# Designing a nanobody against translation initiation factor IF-1

The target is translation initiation factor IF-1 from Aster yellows witches'-broom phytoplasma.

Target sequence: MSKNNLNETESKIEIEAKVVELLSNDKFKVELPNKKTIIAYVSGKIRINNIRILPGDKVRIELSPYYPTQARITYRFK

Starting nanobody, numbered sequentially along the chain: EVQLVESGGGLVQAGGSLRLSCVASGIDASVDMMAWYRQPPGNERDWVATIVFEKLFYADSVKGRFTVSRDNAKNTLYLQMNSLEPEDTATYYCWDILRRIWGQGTLVTVSS

Co-folded model of the target and the binder:
Amino acid sequence: MSKNNLNETESKIEIEAKVVELLSNDKFKVELPNKKTIIAYVSGKIRINNIRILPGDKVRIELSPYYPTQARITYRFK
Amino acid sequence: EVQLVESGGGLVQAGGSLRLSCVASGIDASVDMMAWYRQPPGNERDWVATIVFEKLFYADSVKGRFTVSRDNAKNTLYLQMNSLEPEDTATYYCWDILRRIWGQGTLVTVSS
């Protein structure tokens, strides 16, 4: 029973942020538009493509509106 | 350090209304990215609603009956609950998304 019919319509919240600090290979402190910082984790797509993320980079993060406890970096802007 | 304090809970009859408040206090406190959860007696904590900047999201069970708003000048988040049903009986919590902190909760009891 791997399909959860009602859960597949979940919206994602996308926010542009700026990387301010590398905490570990997969974990970064990023600054949101309101100047507050959060911890965000790189997505598998970032990791698989060997995209390096450095302080100062602009990134896109995603949150779930249902369980907004984890932010994931899904894209690095040029 | 930021603290969240909910208030406004109480006993209300089915069909009634209640407005909850969540005040965020402390250095750099804000209510830009917040959520409401509720925990019915003896059950798990369930998601109710989320506000991220200007975007609002609601659980299907409360959509149309509950409305989230905020007053940024007072760092206060509100939950307006209308057409209350006994199933809405729970302790209601606000949650700071970025800091991952909970308030202490406010009890809402809806009687038949």
């Amino acid at each position: 029973m791997s399909k959860n019919n009602l859960n597949e319509t979940e919206s994602k919240i996308e926010i542009e942020a700026k990387v301010v600090e590398l905490l570990s290979n997969d974990k970064f402190k990023v600054e949101l538009p309101n100047k507050k910082t959060i911890i965000a984790y790189v997505s598998g797509k970032i990791r698989i493509n060997n995209i390096r993320i450095l302080p100062g980079d602009k990134v896109r993060i995603e949150l779930s509106p249902y369980y907004p406890t984890q932010a994931r970096i899904t894209y690095r802007f040029k | 350090e930021v603290q969240l304090v909910e208030s406004g809970g109480g006993l209300v009859q089915a069909g009634g209304s209640l407005r909850l408040s969540c005040v965020a206090s402390g250095i750099d406190a804000s209510v830009d990215m917040m959520a409401w959860y509720r925990q019915p007696p003896g059950n798990e904590r369930d998601w109710v609603a989320t506000i991220v900047f200007e975007k609002l999201f609601y659980a299907d069970s409360v959509k149309g009956r509950f409305t989230v708003s905020r007053d940024n000048a007072k760092n206060t988040l509100y939950l307006q609950m209308n057409s209350l049903e006994p199933e809405d009986t729970a302790t209601y919590y606000c949650w700071d998304i970025l800091r991952r902190i909970w308030g202490q909760g406010t009890l809402v009891t809806v009687s038949s």

All structures and binding outcomes here are computed predictions, not laboratory measurements.

## Step 1: Ile97 to Phe

The starting design, our first reference, has no reliable pose, so the contacts of its CDR3 residue Ile97 are unknown. What does Ile97 to Phe do?

Prediction: The mutant scores level with the reference and is not kept. Its pose is also uncertain, leaving no contacts to interpret.

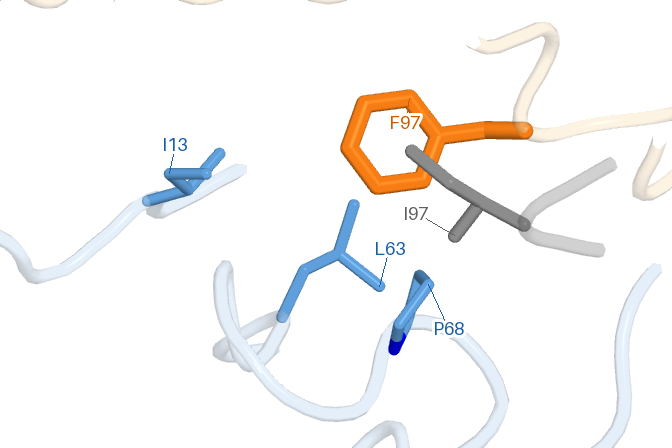
Ile97 to Phe, with the old side chain gray, the new one orange, and target Ile13, Leu63 and Pro68 blue. Dashes in these pictures mark polar contacts in a single prediction; the text goes by what most predictions agree on, which may be fewer bonds.

## Step 2: Leu98 to Ile

The next CDR3 residue, Leu98, likewise has no assignable partners. Does Leu98 to Ile make a difference?

Prediction: The mutation is predicted to be beneficial, and this design becomes the reference. Ile98 rests against target Leu32 and Lys36. Branching closer to the backbone may help the loop settle there.

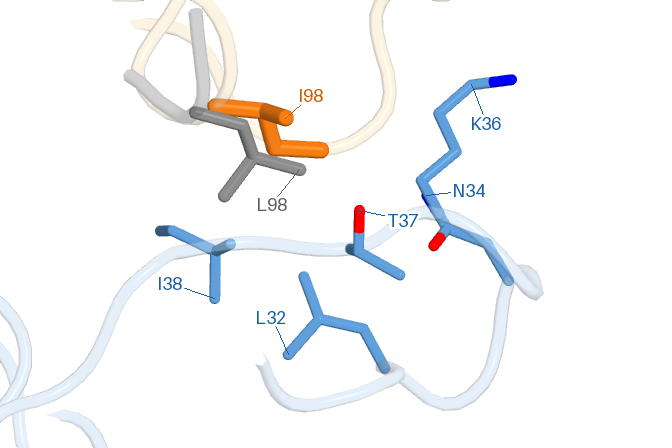
Leu98 to Ile, with target Leu32, Lys36 and Ile38.

## Step 3: Phe53 to Tyr

In CDR2, Phe53 lies against target Ile15, Pro33 and Asn34. What happens when Phe53 to Tyr adds a hydroxyl?

Prediction: This design scores below the reference, so Phe53 stays. The nanobody can no longer be placed confidently. Perhaps the hydroxyl is costly to bury, but no contacts are available to confirm that.

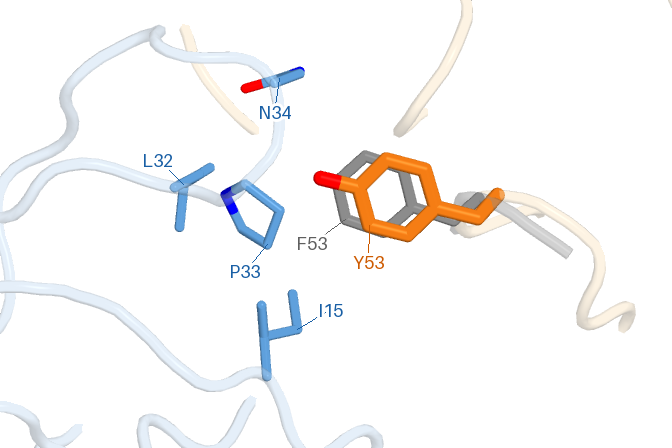
Phe53 to Tyr, with target Ile15, Pro33 and Asn34.

## Step 4: Ile97 to Met

In the reference, Ile97 touches target Pro68. How does Ile97 to Met, a longer and more flexible residue, fare?

Prediction: The mutation is predicted to be neutral and is set aside. Met97 reaches target Leu63 as well as Pro68, while binder Lys55 loses its hydrogen bond to the backbone of target Glu14. The gain and loss may cancel.

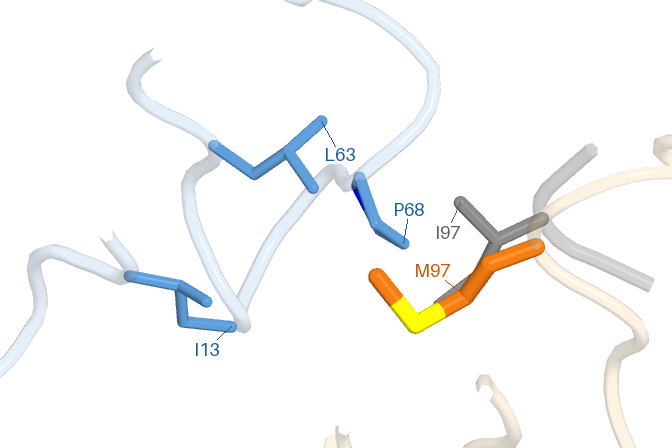
Ile97 to Met, with target Ile13, Leu63 and Pro68.

## Step 5: Ile97 to Phe

Ile97 still rests on target Pro68. What does Ile97 to Phe do with Ile98 beside it?

Prediction: It scores above the reference and is carried forward. Phe97 spans target Leu63 and Pro68, and binder Tyr37 and Trp102 also meet Pro68. Binder Arg99 no longer sits near the like charge of target Lys36. The same mutation was neutral in step 1, which suggests that the ring helps only once Ile98 has established a pose.

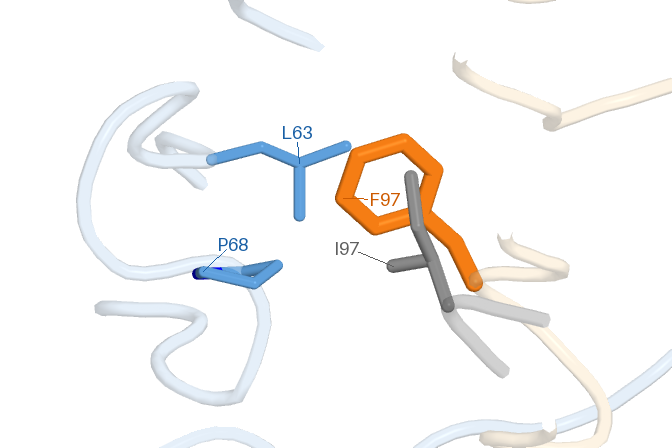
Ile97 to Phe, with target Leu63 and Pro68.

## Step 6: Arg100 to Pro

Arg100 in CDR3 hydrogen-bonds to the backbone of target Thr69. What follows from Arg100 to Pro?

Prediction: The mutation is predicted to be deleterious, and Arg100 stays. Proline makes no lasting contact, and the pose shifts. Binder Met33 and Trp47 gain contacts and Tyr37 switches backbone partners, but Thr50 and Val52 leave target Ile13 and Ile15, respectively. Proline cannot donate a hydrogen bond and restricts the loop, either of which could explain the result.

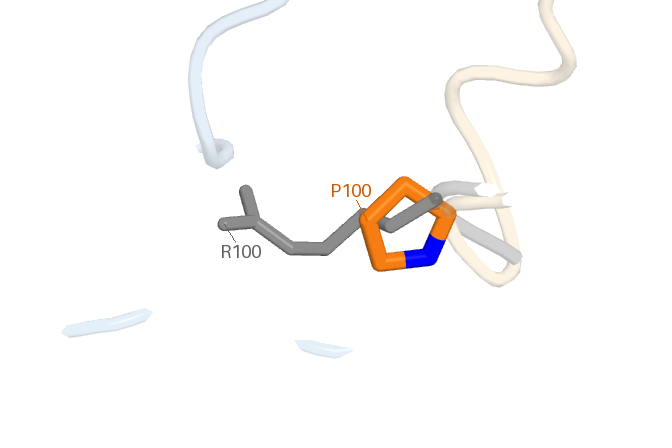
Arg100 to Pro, with the old binder laid onto the new pose and no target residue close enough to draw.

## Step 7: Phe97 to Leu

Phe97 covers target Leu63 and Pro68. How does Phe97 to Leu, hydrophobic but without a ring, compare?

Prediction: Leucine scores below the reference and is dropped. It only grazes target Ile13 and Leu63, and binder Arg99 is again near target Lys36. Poorer packing and repulsion probably outweigh a new hydrogen bond from binder Tyr37 to the backbone of target Tyr66.

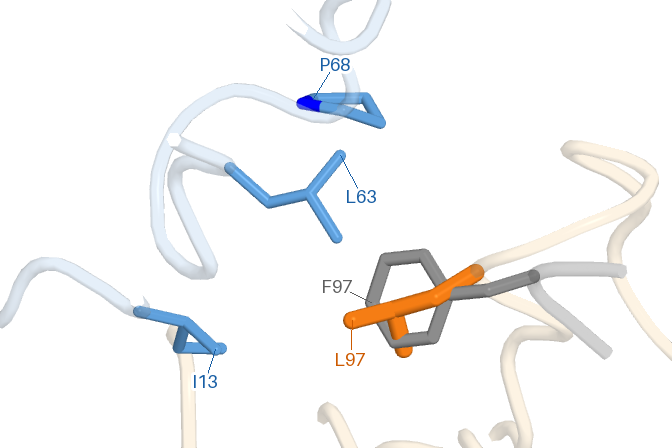
Phe97 to Leu, with target Ile13, Leu63 and Pro68.

## Step 8: Ser30 to Leu

Ser30 in CDR1 lightly brushes target Asn34 and Lys36. What does the added bulk of Ser30 to Leu do?

Prediction: The mutation is predicted to be damaging, so Ser30 remains. Leu30 packs against target Lys36, but binder Ile98 loses contact with target Leu32. That hydrophobic contact seems to be worth more than the new one.

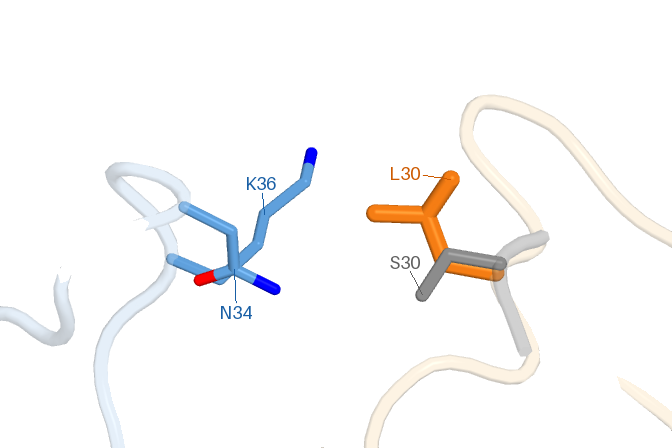
Ser30 to Leu, with target Asn34 and Lys36.

## Step 9: Asp28 to Leu

Also in CDR1, Asp28 makes only glancing contact with target Lys36. How does Asp28 to Leu fare?

Prediction: The design scores below the reference and is discarded. The backbone of Leu28 hydrogen-bonds to target Lys36, yet binder Ile98 again parts from target Leu32. This shared loss may explain both leucine results in CDR1, and removing a negative charge near lysine could add to the cost here.

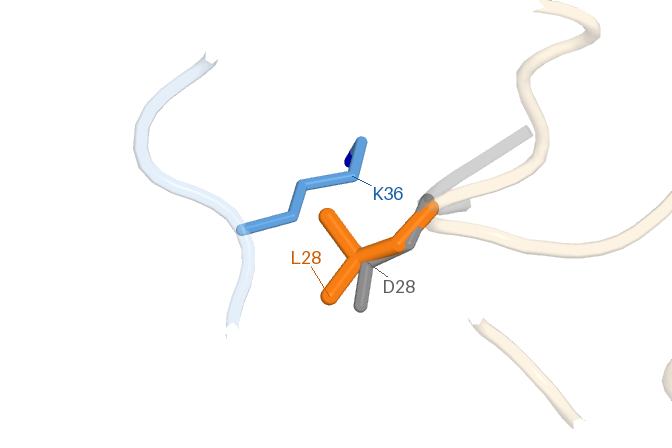
Asp28 to Leu, with target Lys36.

## Step 10: Thr50 to Ile

Thr50 in CDR2 sits against target Ile13. What comes of Thr50 to Ile, which trades a hydroxyl for an ethyl group?

Prediction: This design scores far above the reference and replaces it. Ile50 contacts both Ile13 and Pro65 of the target, and probably suits that nonpolar surface better than threonine does. Elsewhere, binder Ser30 and Phe53 gain packing against target Lys36 and Ile15, respectively, and binder Arg100 gains a hydrogen bond to the backbone of target Ile39.

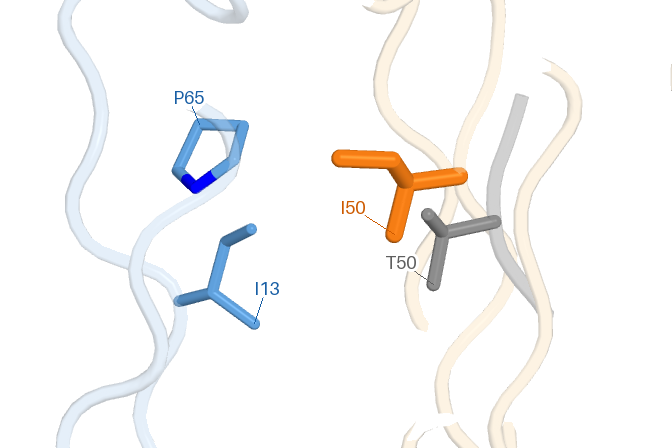
Thr50 to Ile, with target Ile13 and Pro65.

## Step 11: Met33 to Tyr

Met33 in CDR1 touches target Ile15, Leu32 and Leu63. What is the effect of Met33 to Tyr?

Prediction: The mutation is predicted to be strongly deleterious and is rejected. Tyr33 keeps target Ile15 and Leu32 but meets Asn34 instead of Leu63. Binder Ser30 and Phe53 lose the packing they just gained. A rigid ring with a polar tip probably fits this hydrophobic cluster less well than flexible methionine.

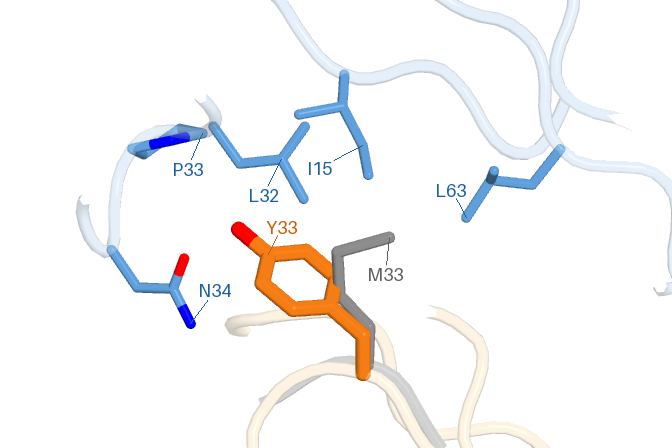
Met33 to Tyr, with target Ile15, Leu32, Asn34 and Leu63.

## Step 12: Phe97 to Gly

Phe97 lies across target Leu63 and Pro68. How does the design respond to Phe97 to Gly?

Prediction: It scores far below the reference, which keeps Phe97. Glycine scarcely reaches target Ile38, while binder Met33 loses target Leu32 and binder Trp95 loses target Thr69. The ring appears to support neighboring contacts as well as making its own.

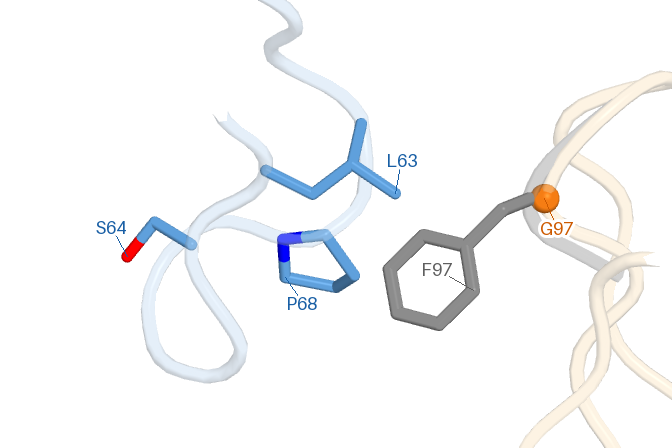
Phe97 to Gly, with target Leu63, Ser64 and Pro68.

## Step 13: Tyr58 to Ile

Tyr58 in CDR2 has no consistent partner on the target. Does Tyr58 to Ile matter?

Prediction: The mutation is predicted to be tolerated, with no clear gain, and is not adopted. Ile58 also lacks a steady partner. Binder Phe57 now touches target Leu6 and binder Ser61 hydrogen-bonds to target Asn4, but these contacts near the target's N-terminus seem to add little.

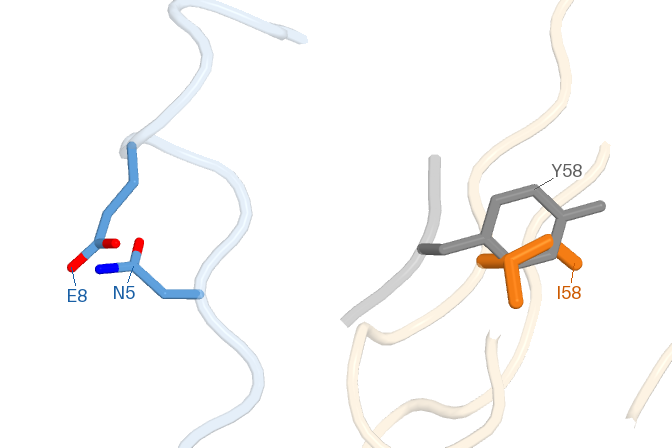
Tyr58 to Ile, with target Asn5 and Glu8.

## Step 14: Leu56 to Gln

Leu56, also in CDR2, makes no persistent target contact. What happens when Leu56 to Gln makes it polar?

Prediction: The design scores about the same, and the reference stands. Gln56 does not engage the target either, which is probably why its polarity matters little.

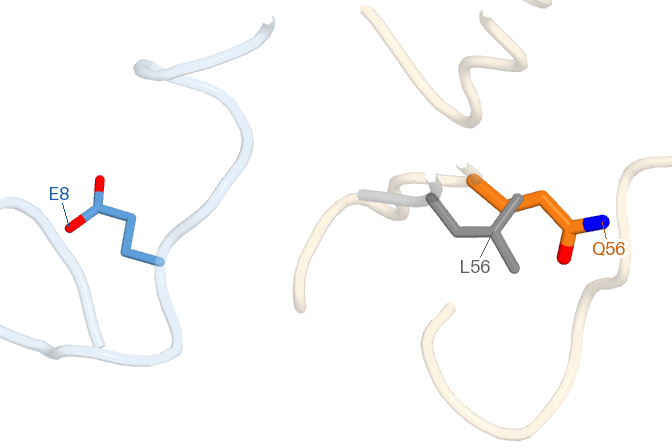
Leu56 to Gln, with target Glu8.

## Step 15: Phe97 to Tyr

The partners of Phe97 remain target Leu63 and Pro68. What does the extra hydroxyl of Phe97 to Tyr change?

Prediction: Tyrosine is predicted to be neutral, so Phe97 is retained. Tyr97 keeps both contacts and adds a hydrogen bond to the backbone of target Ser64. That bond may only repay the cost of taking the hydroxyl out of water.

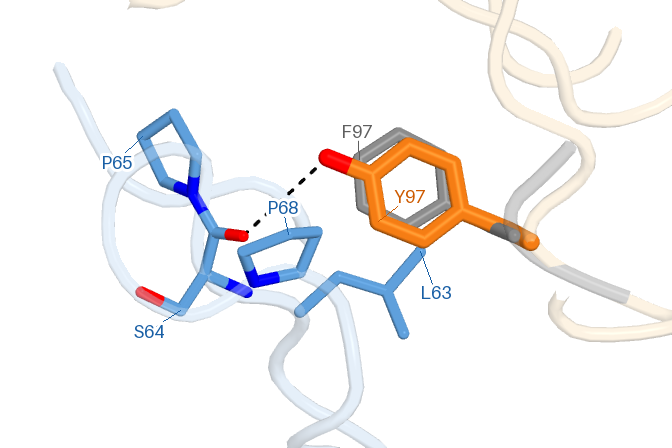
Phe97 to Tyr, with target Leu63, Ser64 and Pro68.

## Step 16: Ser30 to Gly

Ser30 now rests against target Lys36. How does Ser30 to Gly compare?

Prediction: Glycine scores on a par with the reference and is not carried forward. It only skims target Lys36, suggesting that serine's contact contributes little.

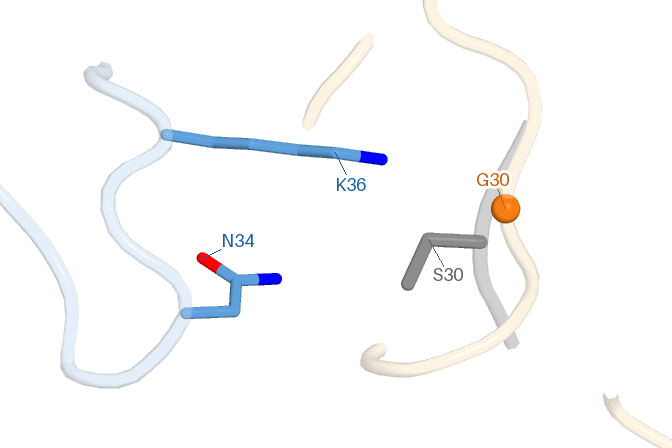
Ser30 to Gly, with target Asn34 and Lys36.

## What this target wants from a binder

The best design combines Leu98 to Ile, Ile97 to Phe and Thr50 to Ile. It scores far above the start and has a confidently predicted interface.

Final sequence: EVQLVESGGGLVQAGGSLRLSCVASGIDASVDMMAWYRQPPGNERDWVAIIVFEKLFYADSVKGRFTVSRDNAKNTLYLQMNSLEPEDTATYYCWDFIRRIWGQGTLVTVSS

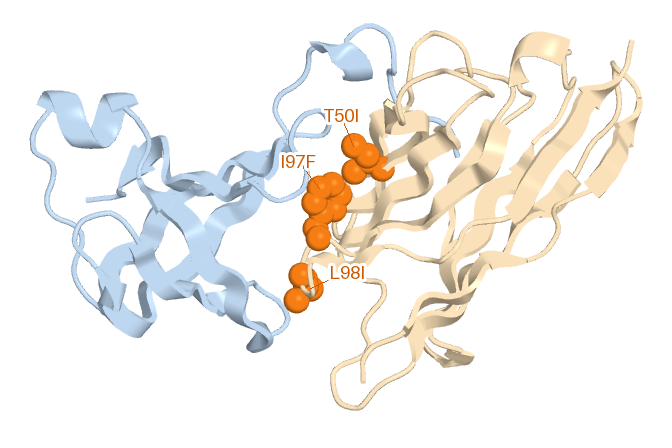
The final complex, with the target pale blue, the binder pale orange, and the mutated side chains Ile50, Phe97 and Ile98 as orange spheres.

The predictions favor closely fitted hydrophobic side chains over target Ile13, Ile15, Leu32, Leu63, Pro65 and Pro68. On the binder, that means isoleucine at 50 to bridge target Ile13 and Pro65, and isoleucine at 98 against target Leu32, Lys36 and Ile38. With Ile98 present, position 97 does best with an aromatic ring, Phe or Tyr, across target Leu63 and Pro68. Flexible Met33 and nonpolar Phe53 are worth keeping, as is Arg100, which hydrogen-bonds to the target backbone at Ile39 and Thr69.

The nanobody's framework also joins the modelled interface, with Tyr37, Trp47 and Trp102 meeting the target loop from Pro65 to Pro68. Binder Asp32, Val52, Lys55, Phe57 and Trp95 add further contacts, although no step tests alternatives at any of these positions.

The predictions disfavor leucine or glycine at binder position 97, tyrosine at 33 or 53, proline at 100, and leucine at 28 or 30. They tolerate Gly30, Gln56 and Ile58 without rewarding them. An extra contact is not enough by itself: the favored designs fill out the hydrophobic core of the interface while preserving the packing around it.